Scientist: The target is a bacterial DUF504 domain-containing protein: MAADDHPALSIEVGSLVVLHCANPREKHWGLLLQIDALGVVVRGLDLESVEDWLTQERSGSAALIAPSTFFVPTHRLVRIDLDESGPVVTGYGDRCRRECDRDVRLALLGKNDCDEAN

The starting nanobody, numbered sequentially rather than by an antibody scheme, is: QVQLVESGGGLVQAGGSLRLSCAASRSSSGIVSMGWYRQAPGKQRELVADIWNPDRTRYADSVKGRFTIARDNAKNTAYLQMNSLKPEDTAVYYCNAVDLSESDLLLWGQGTQVTVSS

The predicted pose of the binder on its target:
């Protein structure tokens, strides 16, 4: 009842997450759309691209970096972190709201997908 | 080809209540989220509330404690109960859904005007 002020601290569909993957080692950030025993579906970016994407969204520039929807099978997942703000480091979702004045889920899910261009 | 059909908007005095409804035109197992965004003239579209599978809710800070989102899966319908309305709540309210079975992940309703007079 009185605990509605914060996002859920569980990792579930609708959470912003960082995926830590192996073989090869990769990190991805995005919106968790599906999670089951076979793996996860995420709408997001390679983690190393997130800073440039935030700059693009802040400026309203033409989309050179676009989110994609991808699947990661369970055997490649080392761990899934919740994208949250700590005392020292602000989470990427909070940064998008603060720096770009946009809801991050809308920004990730919107129609700025370059694969629709011929 | 899921479409979202909205109802329940209108004119109401400050302190009053309205209930918005958003029905998906057919059942879709791919719908993982339903919710509302709103847009006042000259402002960006902002999140009001959404509900993610199975029952994770989010609310904008400006509406917490006053608005409640619920979903009836049997009717493929989401409801936004809006209590203690303020003139600042005046906007066009857009239902949205996230549907994994669609090529465009975001689905939008037509929008409904909510006007709160002082």
């Amino acid at each position: 009842m009185a605990a509605d002020d914060h996002p859920a601290l569980s990792i579930e569909v609708g959470s912003l997450v960082v995926l830590h993957c192996a073989n090869p080692r990769e990190k991805h950030w995005g919106l968790l759309l599906q999670i089951d025993a076979l793996g996860v579906v995420v709408r997001g970016l390679d983690l190393e691209s997130v800073e440039d994407w935030l700059t693009q969204e802040r400026s309203g520039s033409a989309a050179l970096i676009a989110p994609s929807t991808f699947f990661v099978p369970t055997h490649r997942l080392v761990r899934i972190d919740l994208d949250e703000s700590g005392p020292v480091v602000t989470g990427y979702g909070d940064r998008c709201r603060r720096e770009c004045d946009r809801d991050v889920r809308l920004a990730l899910l919107g129609k700025n997908d370059c694969d629709e261009a011929n | 080809q899921v479409q979202l059909v909205e109802s329940g908007g209108g004119l109401v005095q400050a302190g009053g209540s309205l209930r918005l409804s958003c029905a998906a035109s057919r059942s879709s197992s791919g719908i993982v989220s339903m919710g509302w965004y709103r847009q006042a003239p000259g402002k960006q579209r902002e999140l009001v509330a959404d509900i993610w599978n199975p029952d994770r809710t989010r609310y904008a800070d400006s509406v917490k404690g006053r608005f409640t989102i619920a979903r009836d899966n049997a009717k493929n319908t989401a409801y936004l109960q809006m209590n203690s309305l303020k003139p600042e709540d005046t906007a066009v309210y857009y239902c949205n859904a996230v549907d994994l079975s669609e090529s465009d992940l975001l689905l939008w309703g037509q929008g409904t005007q909510v006007t709160v007079s002082s």

Colleague: All structures and binding effects here are computed predictions, not experimental findings.

Scientist: The first variant is Asn53Thr/Leu100Met/Asp104Lys/Leu106Ile. In the binder, Asn53 grazes target Val13, Leu100 and Leu106 rest against target Leu33 and Leu109 respectively, and Asp104 forms a salt bridge with target Lys111. Is this bad news for binding?

Colleague: Yes, predicted binding suffers badly, and no reliable complex emerges. Lys104 would put a positive charge beside target Lys111, a plausible cause, though the other edits may contribute.

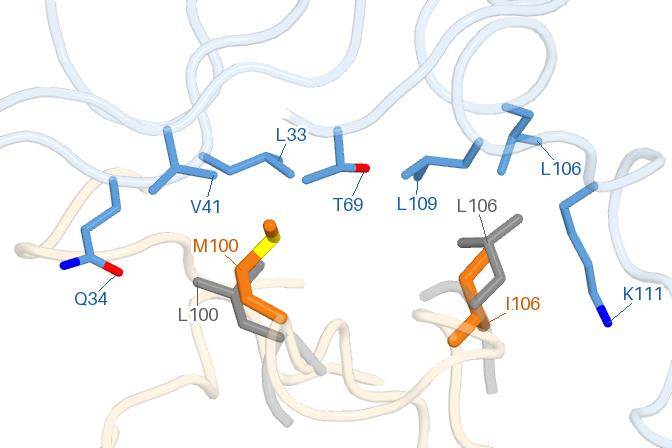
Leu100Met/Leu106Ile, with old side chains gray, new ones orange, and target residues including Leu33 and Leu109 blue. The close-ups each come from a single predicted structure, whose polar contacts are dashed; the text goes by what most predictions agree on, which may be fewer bonds.

Scientist: Binder Trp52, in CDR2, covers target Val13, Gly14, Leu31 and Leu33, while the CDR3 leucines meet target Leu33 and Leu109. Which way does Trp52Leu/Leu100Ala/Leu105Val/Leu106His shift affinity?

Colleague: Sharply downward, by prediction, with no dependable placement. Smaller or more polar side chains probably cover this hydrophobic surface poorly.

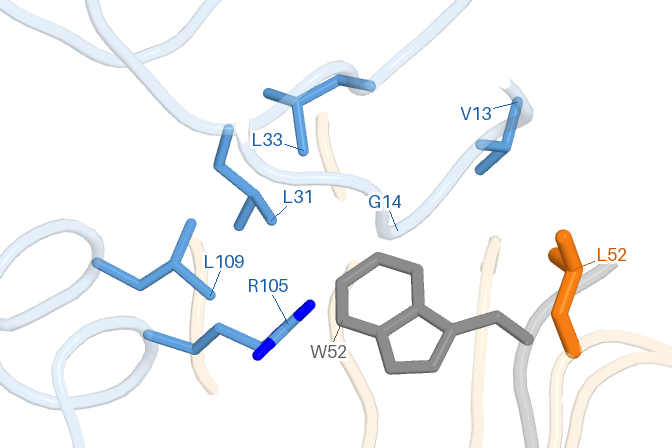
Trp52Leu, overlaid on the earlier pose, near target Val13, Gly14, Leu31 and Leu33.

Scientist: Binder Arg56 pairs with target Glu12 and hydrogen-bonds to the target's Gly14 backbone, but sits near target Arg105. Binder Asn53 brushes target Val13, and Leu105 meets target Leu109. Is Asn53His/Arg56Asn/Leu105Met worth it?

Colleague: Probably, yes. A gain is predicted, making this the running best. His53 still only brushes target Val13, while Asn56 lies against target Glu12 and hydrogen-bonds to the Val13 backbone. Met105 reaches target Leu33, and binder Leu106 gains contact with target Leu106. Less charge repulsion and rearranged CDR3 packing may both help.

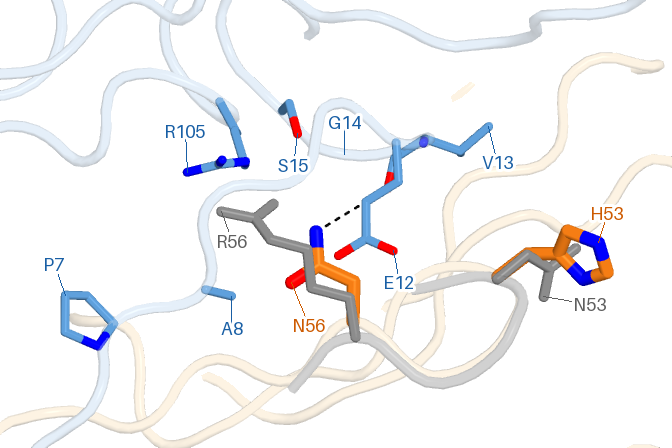
Arg56Asn/Asn53His near target Glu12, Val13, Gly14 and Arg105.

Scientist: Binder Trp52 now also touches target Arg105, as does Arg58, which forms a salt bridge with target Asp103. Binder Leu100 and Leu106 sit against target leucines. Does Trp52Arg/Arg58Tyr/Leu100Gln/Leu106Phe bind more tightly than the running best?

Colleague: No, it is expected to bind far less tightly, and its position is unresolved. Arg52 would replace a broad aromatic face with positive charge near target Arg105, which may be part of the trouble.

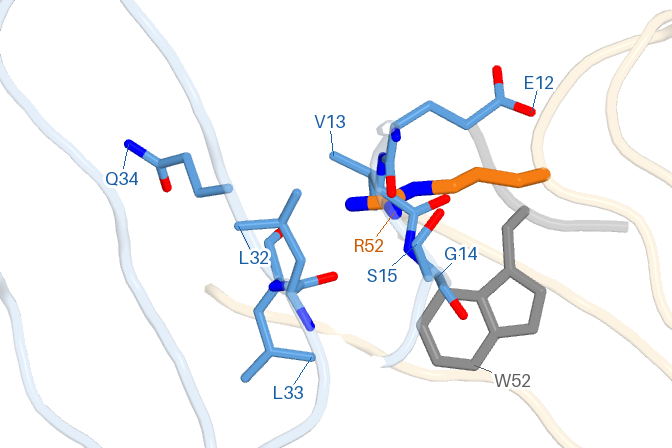
Trp52Arg, overlaid on the earlier pose, near target Glu12, Val13 and Leu33.

Scientist: Does Arg58Pro/Val98Tyr/Met105Phe disrupt association? The old residues contact target Asp103, Leu109 and Leu33, respectively.

Colleague: Yes, modelled association is severely disrupted, leaving no trustworthy contacts. Proline could distort the CDR2 backbone, and the aromatic rings could crowd CDR3.

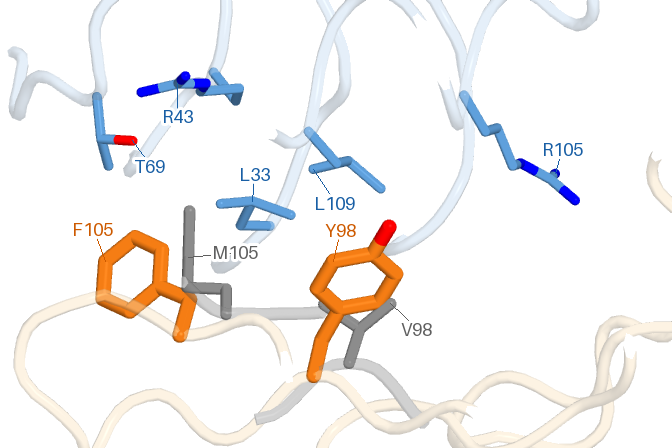
Met105Phe/Val98Tyr near target Leu33, Arg105 and Leu109.

Scientist: Binder Trp52 and Asn56 hold the target around Val13, and Val98 touches target Leu109. Would Trp52Ile/Asn56Tyr/Val98Phe disrupt binding?

Colleague: Yes, heavily, and the prediction offers no convincing complex. Isoleucine lacks tryptophan's flat surface, and the larger residues at 56 and 98 may not fit.

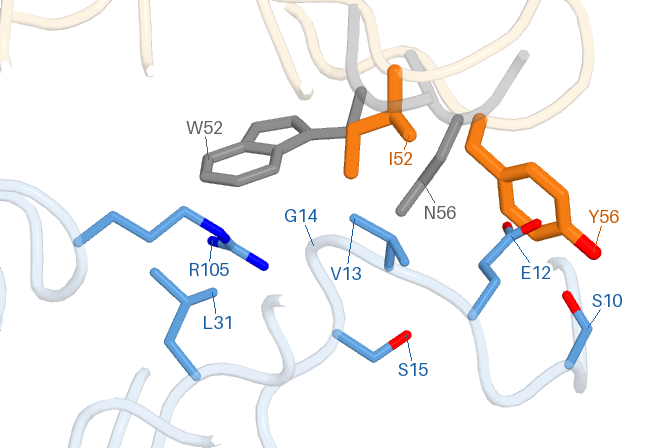
Trp52Ile/Asn56Tyr, overlaid on the earlier pose, near target Glu12, Val13 and Gly14.

Scientist: Is Asn56Arg/Arg58Lys/Leu106Phe bad news? Those residues currently engage the target's Val13 backbone, Asp103, and helical Leu106 and Leu109.

Colleague: Yes, predicted binding suffers greatly, with no clear docking arrangement. Restoring Arg56 may revive repulsion from target Arg105, and phenylalanine may fit the helix less well than leucine.

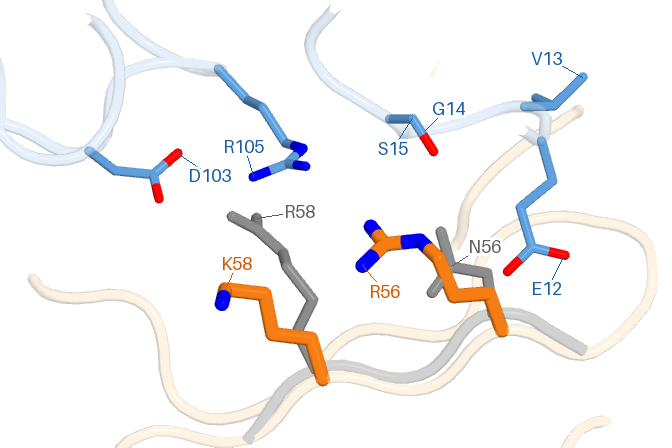
Asn56Arg/Arg58Lys, overlaid on the earlier pose, near target Glu12, Asp103 and Arg105.

Scientist: Binder Val32, in CDR1, skims target Val13 and Leu33. Arg58 pairs with target Asp103, and Leu100 meets target Leu33. Which way does Val32Ile/Arg58Asn/Leu100Tyr move affinity?

Colleague: Downward; a drop is predicted. Ile32 settles against target Leu33 and Tyr100 hydrogen-bonds to target Gln34, but Asn58 loses the salt bridge and only grazes target Arg105. The new contacts apparently fail to offset what this combination gives up.

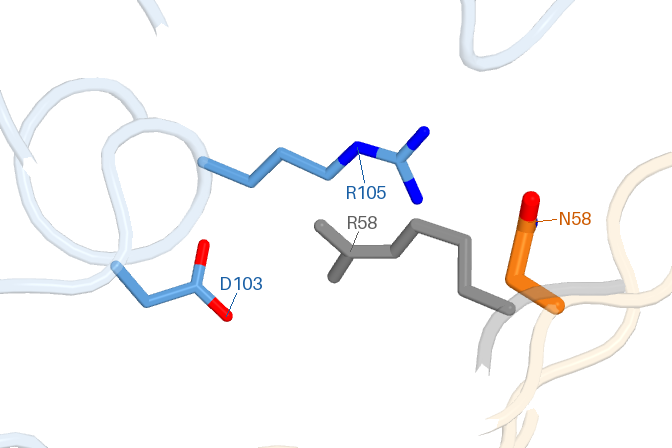
Arg58Asn near target Asp103 and Arg105.

Scientist: What about Arg58Asn/Leu100Ala/Leu106Arg? It replaces the partners of target Asp103, Leu33 and the helix leucines. Worth it?

Colleague: Probably not; binding is predicted to fall steeply, and the binder has no settled position. Alanine offers less hydrophobic surface, and arginine's charge likely suits the target leucines poorly.

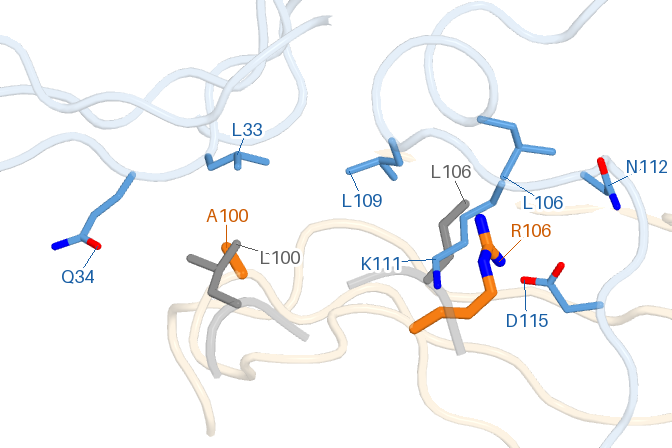
Leu106Arg/Leu100Ala near target Leu33, Leu106 and Leu109.

Scientist: Trp52Ser/Asn56Tyr/Met105Asn changes residues touching the target's Glu12 to Gly14 stretch and Leu33. Does it bind more tightly than the running best?

Colleague: No, computed binding is much weaker, without a credible complex. Small polar replacements for tryptophan and methionine probably leave the hydrophobic patch uncovered.

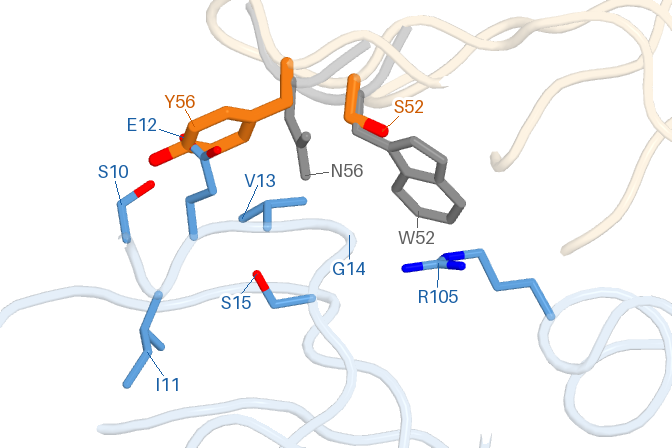
Trp52Ser/Asn56Tyr, overlaid on the earlier pose, near target Glu12, Val13 and Gly14.

Scientist: Binder Val32 and Asn56 lie by target Val13, Arg58 by target Asp103, and Leu106 by the helix leucines. Does Val32Leu/Asn56Val/Arg58Lys/Leu106Val disrupt association?

Colleague: Yes, strong disruption is predicted, and there are no reliable contacts to explain it. Most of these edits look conservative, though valine lacks asparagine's hydrogen-bonding side chain.

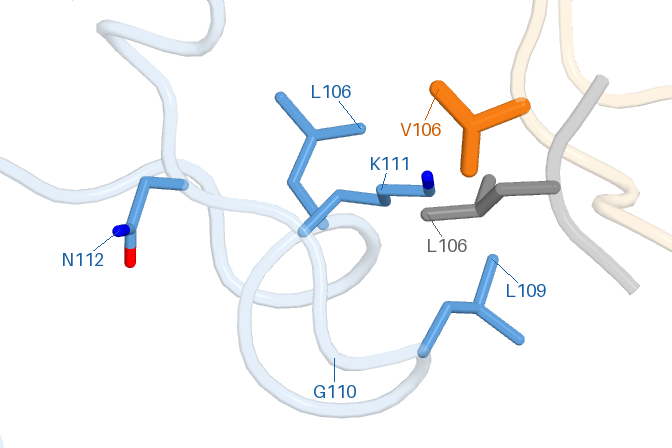
Leu106Val near target Leu106, Leu109 and Gly110.

Scientist: Would Asn56Gly/Arg58Gln/Met105Tyr/Leu106Pro disrupt binding? In order, the old residues have contacts with target Glu12, Asp103, Leu33 and Leu109.

Colleague: Yes, a large loss is expected, with the placement uncertain. Glycine may loosen CDR2, while proline may bend CDR3 away from the target helix.

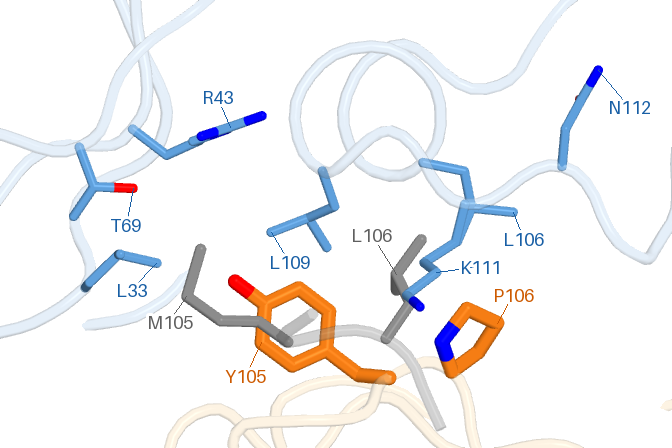
Leu106Pro/Met105Tyr near target Leu33, Leu106 and Leu109.

Scientist: Trp52Asn/Arg58Asn/Leu106Trp replaces the residues facing the target's Val13 patch, Asp103 and helix leucines. Is that bad news?

Colleague: Yes, modelled binding suffers severely, and no arrangement is convincing. A tryptophan in CDR3 presumably cannot replace the one removed from CDR2, and it may be too bulky there.

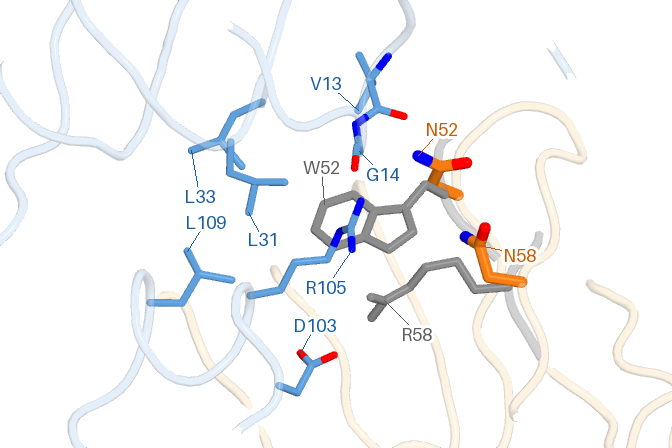
Trp52Asn/Arg58Asn, overlaid on the earlier pose, near target Val13, Asp103 and Arg105.

Scientist: Binder His53 grazes target Val13, while Asn56, Arg58 and Leu100 engage target Glu12, Asp103 and Leu33. Which way does His53Lys/Asn56Val/Arg58Gly/Leu100Ser shift affinity?

Colleague: Far downward, by prediction. The binder shifts, and its Trp52 loses target Arg105. Lys53 still grazes target Val13, and Val56 touches target Glu12 but loses the backbone hydrogen bond. Gly58 and Ser100 make no lasting contact. These losses probably add up.

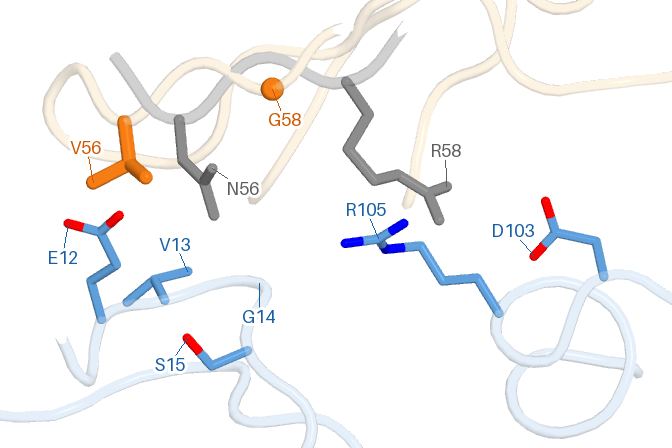
Asn56Val/Arg58Gly near target Glu12, Val13, Asp103 and Arg105.

Scientist: Binder Ser33 and Pro54 have no consistent target contact, His53 skims target Val13, and Arg58 pairs with target Asp103 near target Arg105. Is Ser33Gly/His53Ile/Pro54Ala/Arg58Gly worth it?

Colleague: Probably, yes. Binding is predicted to improve, and this becomes the running best. The binder shifts so that Ile53 and Val32 press against target Val13, Ala54 meets target Glu12, and Met105 adds target Leu109. Neither glycine makes steady contact. Closer packing and less repulsion from target Arg105 may outweigh the lost salt bridge. The previous variant also carries Arg58Gly, so that edit alone guarantees no gain.

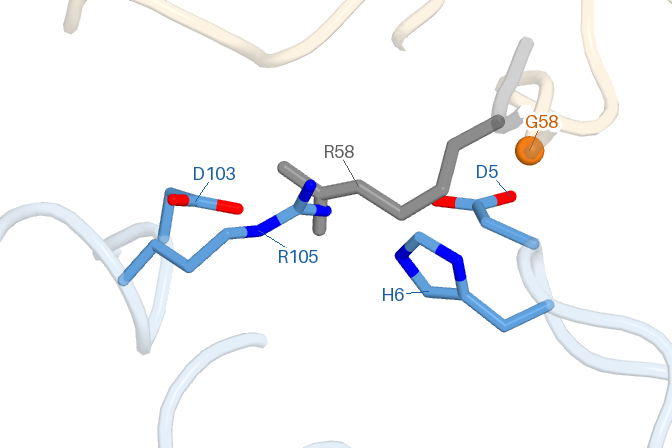
Arg58Gly near target Asp5, His6, Asp103 and Arg105.

Scientist: Binder Asp50 now forms a salt bridge with target Arg105, and Thr57 brushes target His6. Binder Leu100 meets target Leu33, and binder Leu106 meets target Leu106, Leu109 and Gly110. Does Asp50Ser/Thr57Arg/Leu100Ile/Leu106Ser bind more tightly than the running best?

Colleague: No, far less tightly in the prediction, which yields no dependable complex. The serines would remove a charge pair and a hydrophobic contact, and either could matter.

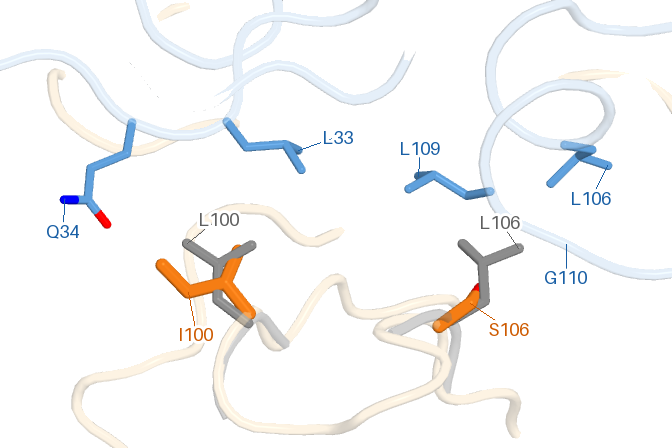
Leu106Ser/Leu100Ile, overlaid on the earlier pose, near target Leu33, Leu106 and Leu109.

Scientist: Binder Gly58 and Tyr59 have no stable partners on the target, and Asp104 only skims target Lys111. Does Gly58Phe/Tyr59Arg/Asp104Asn disrupt association?

Colleague: Yes, computed association weakens. The binder docks differently, with Phe58 against target Arg97 and neither Arg59 nor Asn104 steadily engaged. Added bulk at 58 may encourage a poorer arrangement, but the contacts don't settle the cause.

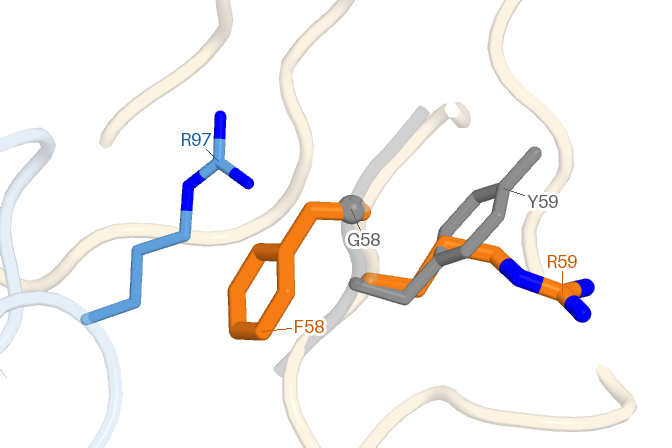
Gly58Phe/Tyr59Arg near target Arg97, with the old binder overlaid on the new pose.

Scientist: Binder Ile53, Ala54 and Asn56 line target Glu12 and Val13, and Met105 spans target Leu33 and Leu109. Would Ile53Ser/Ala54Pro/Asn56Ser/Met105Leu disrupt binding?

Colleague: Yes, a large drop is predicted. In a shifted pose, Ser53 hardly reaches target Val13, Pro54 loses contact, and Ser56 hydrogen-bonds to target Glu12 instead of the Val13 backbone. Leu105 keeps target Leu109 but trades target Leu33 for Thr69, and binder Leu100 gains target Gln34. A looser hold around target Val13 plausibly contributes.

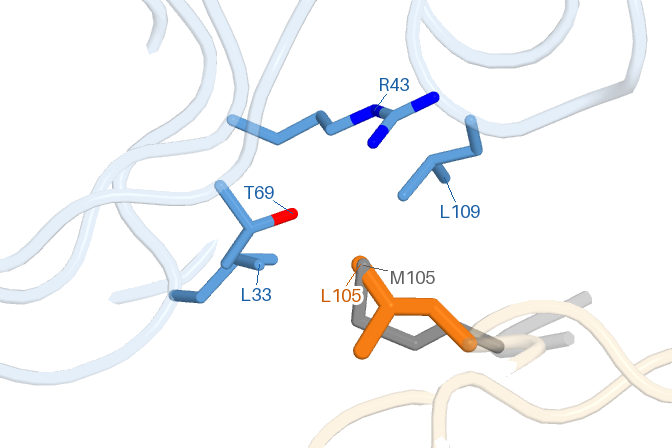
Met105Leu near target Leu33, Thr69 and Leu109.

Scientist: Which design comes out best overall?

Colleague: The one carrying Ser33Gly/Asn53Ile/Pro54Ala/Arg56Asn/Arg58Gly/Leu105Met relative to the start. Its predicted binding is far better than the starting nanobody's, with moderate confidence in the interface. Its sequence is: QVQLVESGGGLVQAGGSLRLSCAASRSSSGIVGMGWYRQAPGKQRELVADIWIADNTGYADSVKGRFTIARDNAKNTAYLQMNSLKPEDTAVYYCNAVDLSESDMLLWGQGTQVTVSS

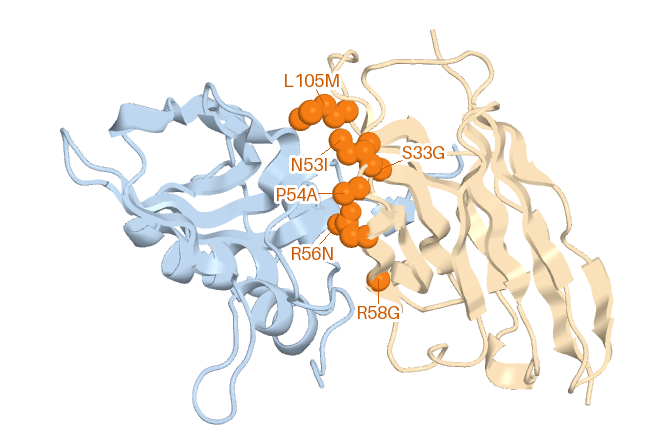
The final complex, with the target pale blue, the binder pale orange, and side chains that differ from the start as orange spheres.

Scientist: What does this target want from a binder?

Colleague: The predictions favor hydrophobic coverage with a few well-placed polar groups, although grouped edits leave each position's role an inference. Around target Glu12, Val13 and Gly14, they favor the binder's broad Trp52, aliphatic Val32 and Ile53, small Ala54, and a neutral hydrogen-bonding Asn56.

Across the target's Leu33 and its helical Leu106 and Leu109, they favor nonaromatic hydrophobic residues in CDR3: Val98, Leu100, Met105 and Leu106, supported by framework Tyr37 and Trp108. Binder Tyr37 also hydrogen-bonds to target Asp103, and acidic Asp50 complements target Arg105. Position 58 can do without its salt bridge when the surrounding packing is good.

The predictions disfavor combinations that replace binder Trp52, add positive charge near target Arg105, or swap those hydrophobic CDR3 residues for polar side chains, proline or bulky rings.